Scientist: The target is mycothiol acetyltransferase, with this sequence: MIQNKIEIIEYSDDLKEAIKLLNYEWLEKYFRVEESDIKSLSNPREEIIDKGGFIFYAKLNDKIVGTVSLLKKTESVYELGKMAVSEKAQGYKIGTLLMEHCLDFAKQKHLKTLILYSNTQLESAIHLYRKYGFSEIKLDEGLYERANIKMEKHIL

The starting minibinder is: MSERDRRLPRRVTFYRESPDGSVPVVSLRELEGRVVMTVRLERDGEVRERSFELDVSFDEAEALAERVFEALVSQ

Modelled complex:
């Protein structure tokens, strides 16, 4: 019986396509790919890494099955976004592992505030965010047409 | 401090759904230059969990964690 090894790993350019493919899966299924998504998911080094952000992947055995990014907004505020888990890896709690990693990383790097944008139809995602201490705040601009909720967590 | 001199913290998790309904998990993470191993068993909604700070390299800790996981699932 084969054990499952799940490893959270950092971005490398040979994984450039993985963040795009994983995110397009849910975006095209439930919403649409918006211009800001095209730019960042097609150019993750330039649009995320080089701008002070971070990209993590979940590798189940030898396959990339999930991803999440921390997008720098200001010196004190990062957006948790571009989170996606392959349908083939459902039931392995990949989203939980990615969230826990982001929170541990944020504490280690002394990031002060995480924000996120989501849609309330994504019930399991919203449940996950509330479980890990995100609280709803005012959604004040249309960064993403698909977003109808904005949430925030102070790391400290 | 140069970002180039710091490695991103590593995290590895060994996981399997067991036939008897238990969920053994052994995970490793780097925390402030230290390696922490967490051994967790979830069964019938009850969770038993213990964490250990390891004074070895992450690669050595990974080899240990895999052996601990194998022992855990073989029982």
């Amino acid at each position: 019986m084969i054990q499952n090894k799940i490893e959270i790993i950092e971005y490398s350019d040979d994984l450039k396509e993985a963040i795009k493919l994983l995110n397009y899966e849910w975006l095209e299924k439930y919403f649409r790919v918006e211009e800001s998504d095209i730019k960042s998911l097609s150019n993750p080094r330039e649009e995320i890494i080089d701008k002070g952000g971070f990209i993590f992947y979940a590798k189940l055995n030898d396959k990339i099955v999930g991803t999440v990014s921390l997008l720098k907004k200001t010196e004190s505020v990062y957006e948790l976004g571009k989170m996606a888990v392959s349908e083939k890896a459902q039931g392995y709690k990949i989203g939980t592992l990615l969230m826990e990693h982001c929170l541990d990383f944020a504490k280690q790097k002394h990031l002060k505030t995480l924000i996120l944008y989501s849609n309330t139809q994504l019930e399991s995602a919203i449940h996950l965010y509330r479980k890990y201490g995100f609280s709803e705040i005012k959604l004040d601009e249309g960064l993403y047409e698909r977003a109808n909720i904005k949430m925030e967590k102070h790391i400290l | 401090m140069s970002e180039r001199d710091r490695r991103l913290p590593r995290r590895v998790t060994f996981y399997r759904e067991s036939p008897d309904g238990s969920v053994p998990v052994v995970s490793l993470r780097e925390l402030e230059g230290r390696v922490v191993m967490t051994v967790r068993l979830e069964r019938d909604g009850e969770v038993r969990e213990r964490s250990f700070e390891l004074d070895v390299s992450f690669d050595e800790a990974e080899a240990l964690a895999e052996r601990v996981f194998e022992a855990l699932v073989s029982q």

All structures and binding outcomes here are computed by a model rather than measured.

Would F to H at binder position 69 likely compromise the hold on the target?

Colleague: Unlikely; the predicted hold stays about the same. F69, in the binder's second helix, rests against target Q3, whereas histidine only grazes target I2 and Q3. New contacts from binder Y15 to target I6 and Y92, and from binder E17 to target N4, may compensate. The mutation is not kept.

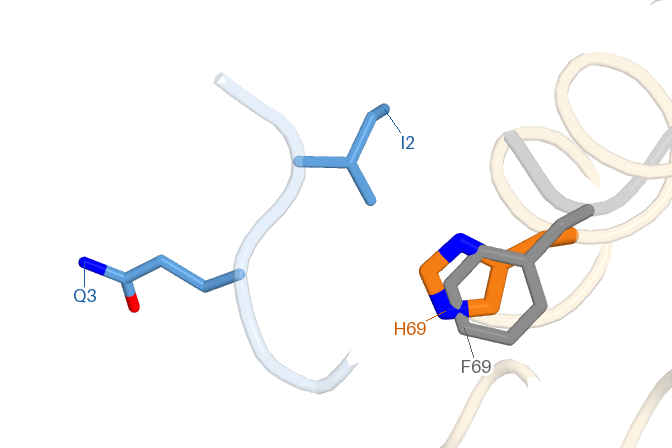
F to H at position 69 near target I2 and Q3, with the old side chain gray, the new one orange and target residues blue. The close-ups each come from a single predicted structure, whose polar contacts are dashed; the text follows the consensus of the predictions, so the two can differ.

Scientist: Could E to D at position 3 boost binding?

Colleague: No, predicted binding stays level. Neither acid makes a lasting target contact from this spot in the first helix.

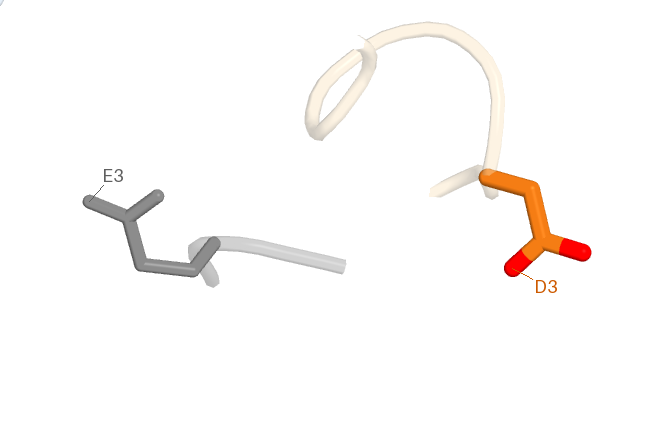
E to D at position 3, with the old binder laid onto the new pose.

Scientist: With R to S at position 10 and R to N at position 29, should we expect improvement?

Colleague: No, expect no meaningful change. The arginines lose their salt bridges to target E7 and D104, respectively, and binder L8 and P9 leave target F105. Gains that may offset this include backbone pairing between the serine and target I8. Both arginines stay.

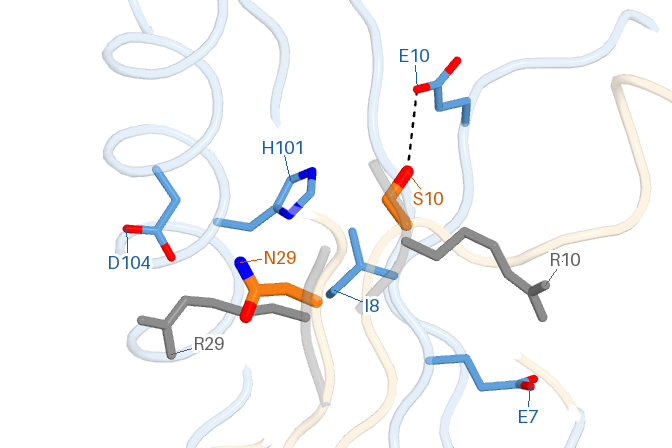
R to S at position 10 and R to N at position 29, near target E7, I8 and D104.

Scientist: Does R to E at position 16 leave binding unchanged?

Colleague: Yes, essentially, in the prediction. The arginine, in the first strand, lies against target M1. The glutamate cannot be placed reliably, so the contacts offer no explanation.

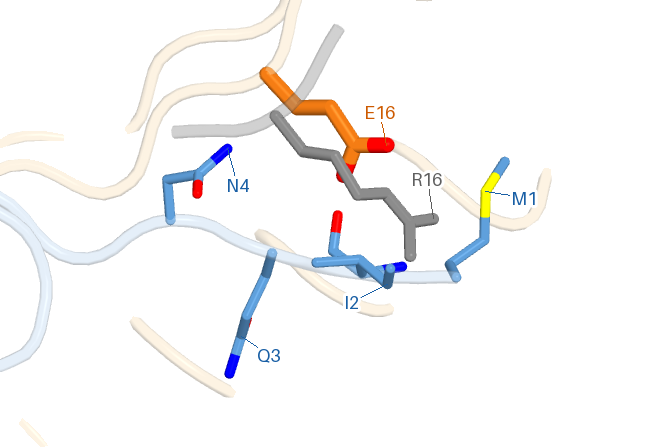
R to E at position 16, near target M1 through N4.

Scientist: Would R to Q at position 6 with Y to W at position 15 weaken the hold?

Colleague: Probably not; the modelled hold is similar. Either residue at binder position 6 just brushes target K109. Tryptophan keeps the tyrosine's backbone hydrogen bonds to target N4 and contact with Y92, and its larger ring also lies against target N4 and G91, without evident benefit.

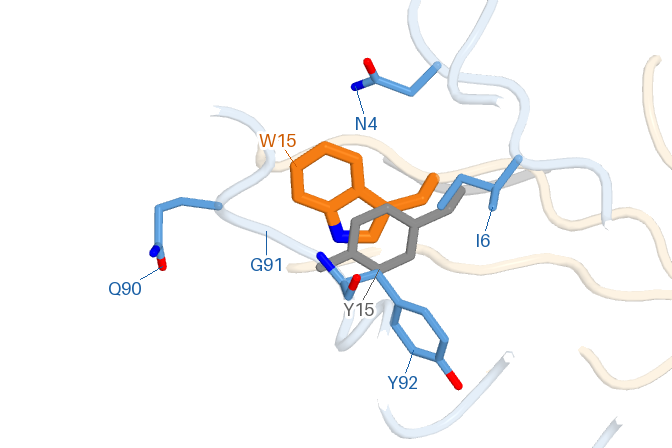
Y to W at position 15, near target N4, G91 and Y92.

Scientist: Could F to Q at position 69 strengthen binding?

Colleague: No, computed binding stays level. Glutamine still touches target Q3 and adds a hydrogen bond to it. Together with the histidine round, this suggests a tolerant position.

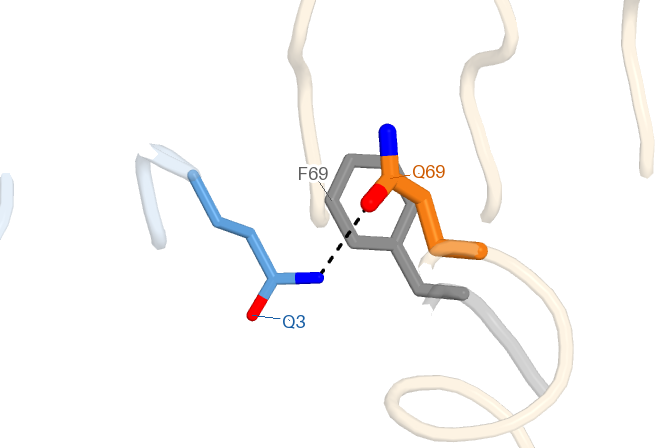
F to Q at position 69, beside target Q3.

Scientist: Should we expect E to N at position 42 to help?

Colleague: No, expect little difference. This third-strand glutamate has no stable target partner, and the asparagine's placement is uncertain.

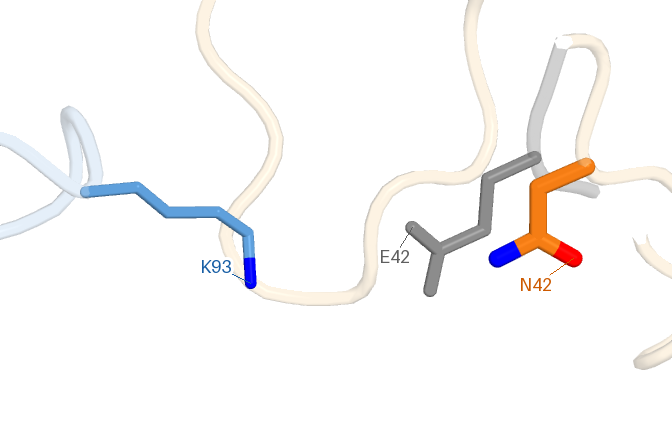
E to N at position 42, with target K93.

Scientist: Does E to Y at position 70 leave binding as it is?

Colleague: Yes, predicted binding is about the same. The glutamate only skims target Q3 from the second helix, and where the tyrosine settles is unclear. The starting sequence remains the best design so far.

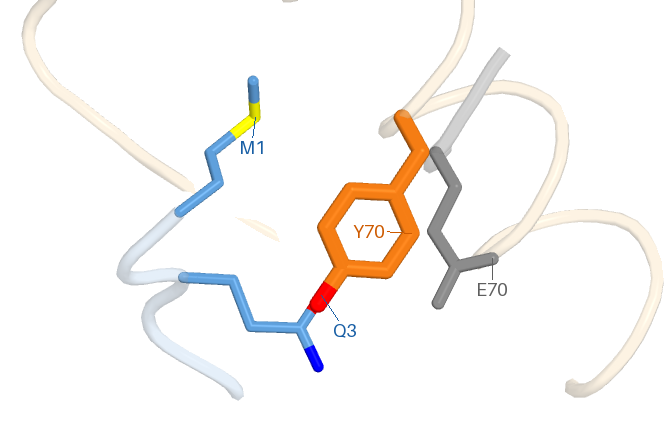
E to Y at position 70, with target M1 and Q3.

Scientist: Would E to K at position 30 compromise the hold?

Colleague: Unlikely; the predicted hold tightens greatly, making this the best design so far. Neither residue steadily touches the target from this second-strand position, but binder L31 now rests on target D104, and binder E32 forms a backbone hydrogen bond with target Q108. The charge reversal may help this stretch approach the target's acidic E100 and D104, though that is an inference.

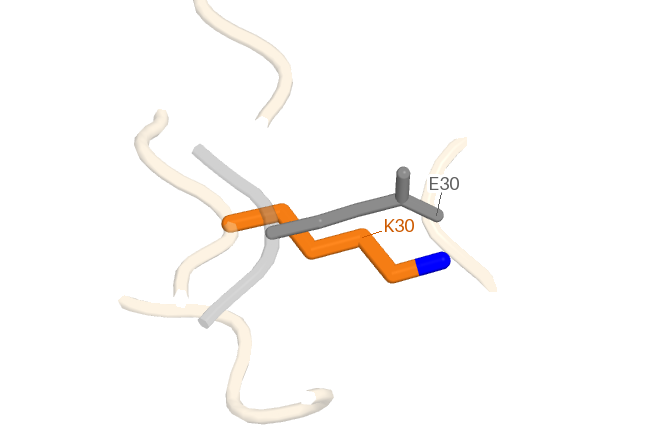
E to K at position 30, with no target residue close enough to draw.

Scientist: With binder K30 carried forward, could V to I at position 73 boost binding?

Colleague: No, modelled binding stays level. Neither side chain engages the target from the second helix. Elsewhere, binder E17 gains a hydrogen bond to target Y92, while binder R16 leaves target M1. Valine stays.

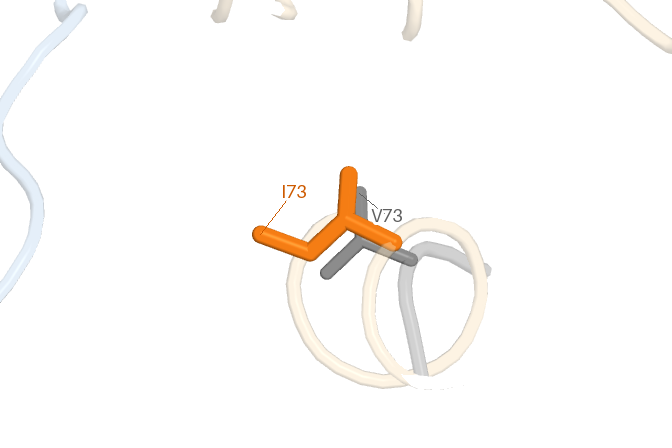
V to I at binder position 73.

Scientist: If we introduce R to Y at position 29, should the binder improve?

Colleague: No, expect a steep decline, so arginine stays. Tyrosine touches target D104 but has no charge to sustain the salt bridge. Binder R11 also loses its bridge to target E100, and binder R7 its backbone hydrogen bond to target Q108. Since asparagine is tolerated here in the earlier paired mutation, lost charge may not be the whole story; the bulky ring or the changed background could matter.

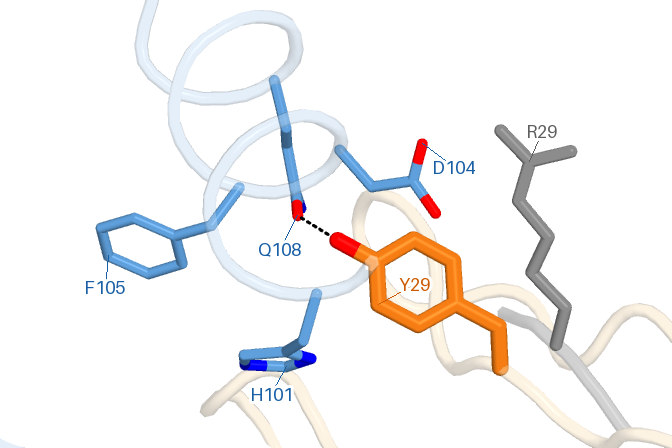
R to Y at position 29, near target H101, D104, F105 and Q108.

Scientist: Does T to V at position 13 leave binding unchanged?

Colleague: No, predicted binding goes up, and the mutation is kept. This first-strand residue retains its backbone pairing with target I6 and now also nestles against target Y92 and L97. Valine replaces threonine's hydroxyl with a methyl, which plausibly suits those hydrophobic neighbours.

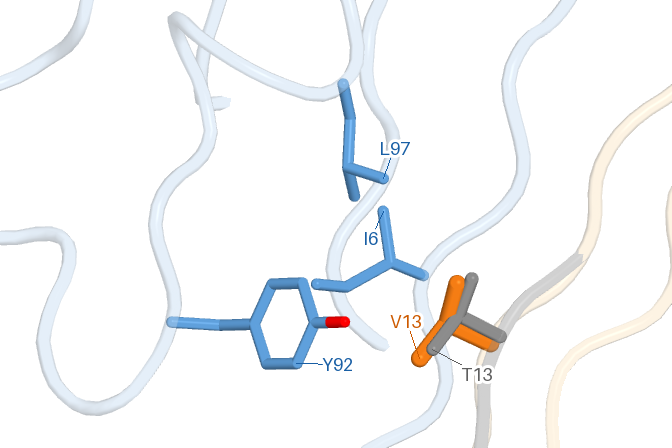
T to V at position 13, near target I6, Y92 and L97.

Scientist: Would Y to F at position 15 with L to A at position 41 loosen the hold?

Colleague: Unlikely; the computed hold tightens, and both join the best design so far. Phenylalanine preserves the backbone pairing with target N4 and the contacts with target I6, L60 and Y92, adding K5. Binder E17 gains a hydrogen bond to target Y92 and binder S22 pairs with the backbone of target G91, although binder V13 loses touch with that tyrosine. Dropping the hydroxyl may let the ring settle better. Binder position 41 has no lasting target contact either way, but neither mutation can be credited alone.

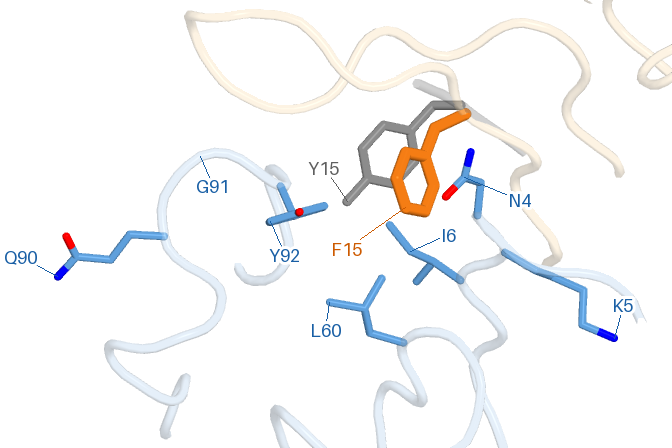
Y to F at position 15, near target N4, K5, I6, L60 and Y92.

Scientist: Could D to E at position 5 increase binding?

Colleague: No, it is predicted to stay level. The longer acid, like the shorter, finds no steady target partner from the first helix.

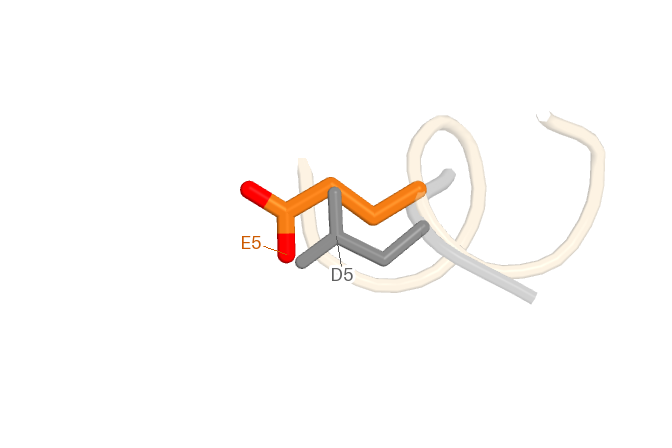
D to E at binder position 5.

Scientist: Should we expect improvement from P to H at position 9 with E to N at position 32?

Colleague: No, expect a decline, so neither loop mutation is kept. Histidine gains backbone hydrogen bonds with target E10 and H101 but loses proline's contact with target D104. Asparagine still hydrogen bonds to target Q108. Meanwhile, binder R7, L8 and R11 lose interactions with target Q108, F105 and E100, respectively. Proline's rigidity may organize that segment, but the two effects cannot be separated.

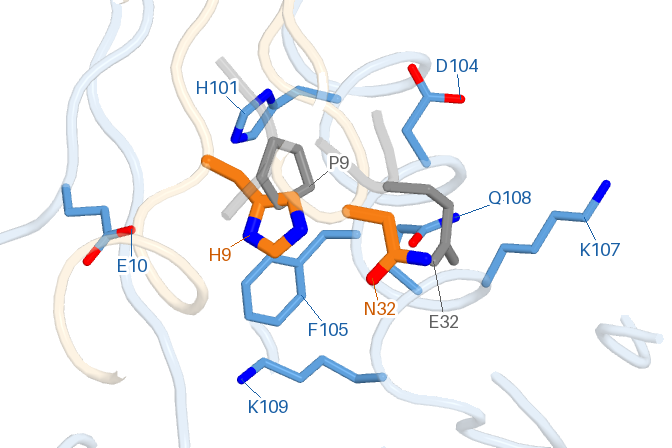
P to H at position 9 and E to N at position 32, near target E10, H101, D104, F105 and Q108.

Scientist: Do V to I at position 73 and S to A at position 74 leave binding unchanged?

Colleague: Yes, by prediction it hardly moves. These second-helix positions lack stable target contacts before and after, and neither mutation is carried forward.

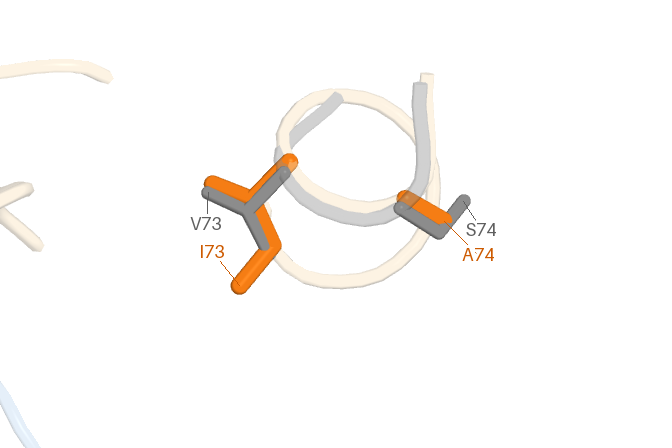
V to I at position 73 and S to A at position 74 of the binder.

Scientist: Would S to K at position 22 with L to K at position 31 compromise the hold?

Colleague: Yes, the predicted hold weakens sharply, so both are dropped. Binder K22 still touches target G91 and Y92 but loses serine's backbone hydrogen bonds with target G91 and K93. Binder K31 gives up leucine's contact with target D104 and scarcely reaches Q108. Binder E17 also leaves target Y92, and binder R29 loses its salt bridge to target D104. Either long, charged side chain could be unsettling the second strand.

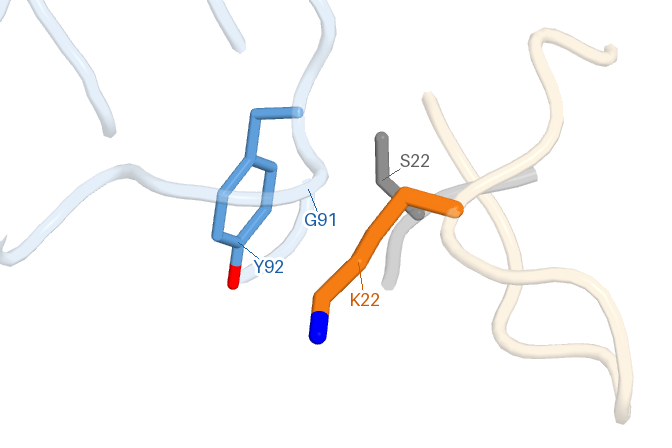
S to K at position 22, beside target G91 and Y92.

Scientist: Which design is best overall?

Colleague: The one with V13, F15, K30 and A41, predicted to bind far better than the start: MSERDRRLPRRVVFFRESPDGSVPVVSLRKLEGRVVMTVRAERDGEVRERSFELDVSFDEAEALAERVFEALVSQ

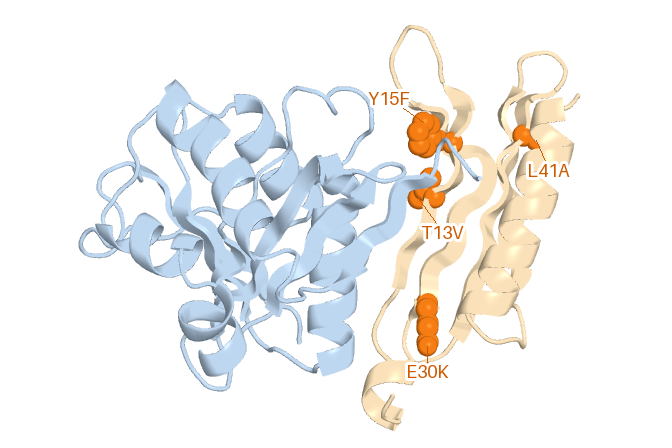
The final complex, with the target pale blue, the binder pale orange and side chains that differ from the start as orange spheres.

Scientist: What does this target want from a binder?

Colleague: The predictions favor a strand whose positions 11, 13 and 15 pair with the backbone of target I8, I6 and N4. Hydrophobic side chains suit it: valine at 13 against target L97 and, alongside alanine at 41, phenylalanine at 15 against target I6, L60 and Y92.

Binder arginines 10, 11 and 29 meet the target's acidic E7, E100 and D104, and lysine is favored over glutamate at 30, apparently indirectly. Binder P9, L31 and E32 cover the target helix around D104 and Q108, while the binder's small S22 fits the target loop at G91.

The predictions argue against tyrosine at 29, histidine at 9 with asparagine at 32, and paired lysines at 22 and 31, so positive charge seems useful only where it fits. The mutations tried in the binder's helices make little difference.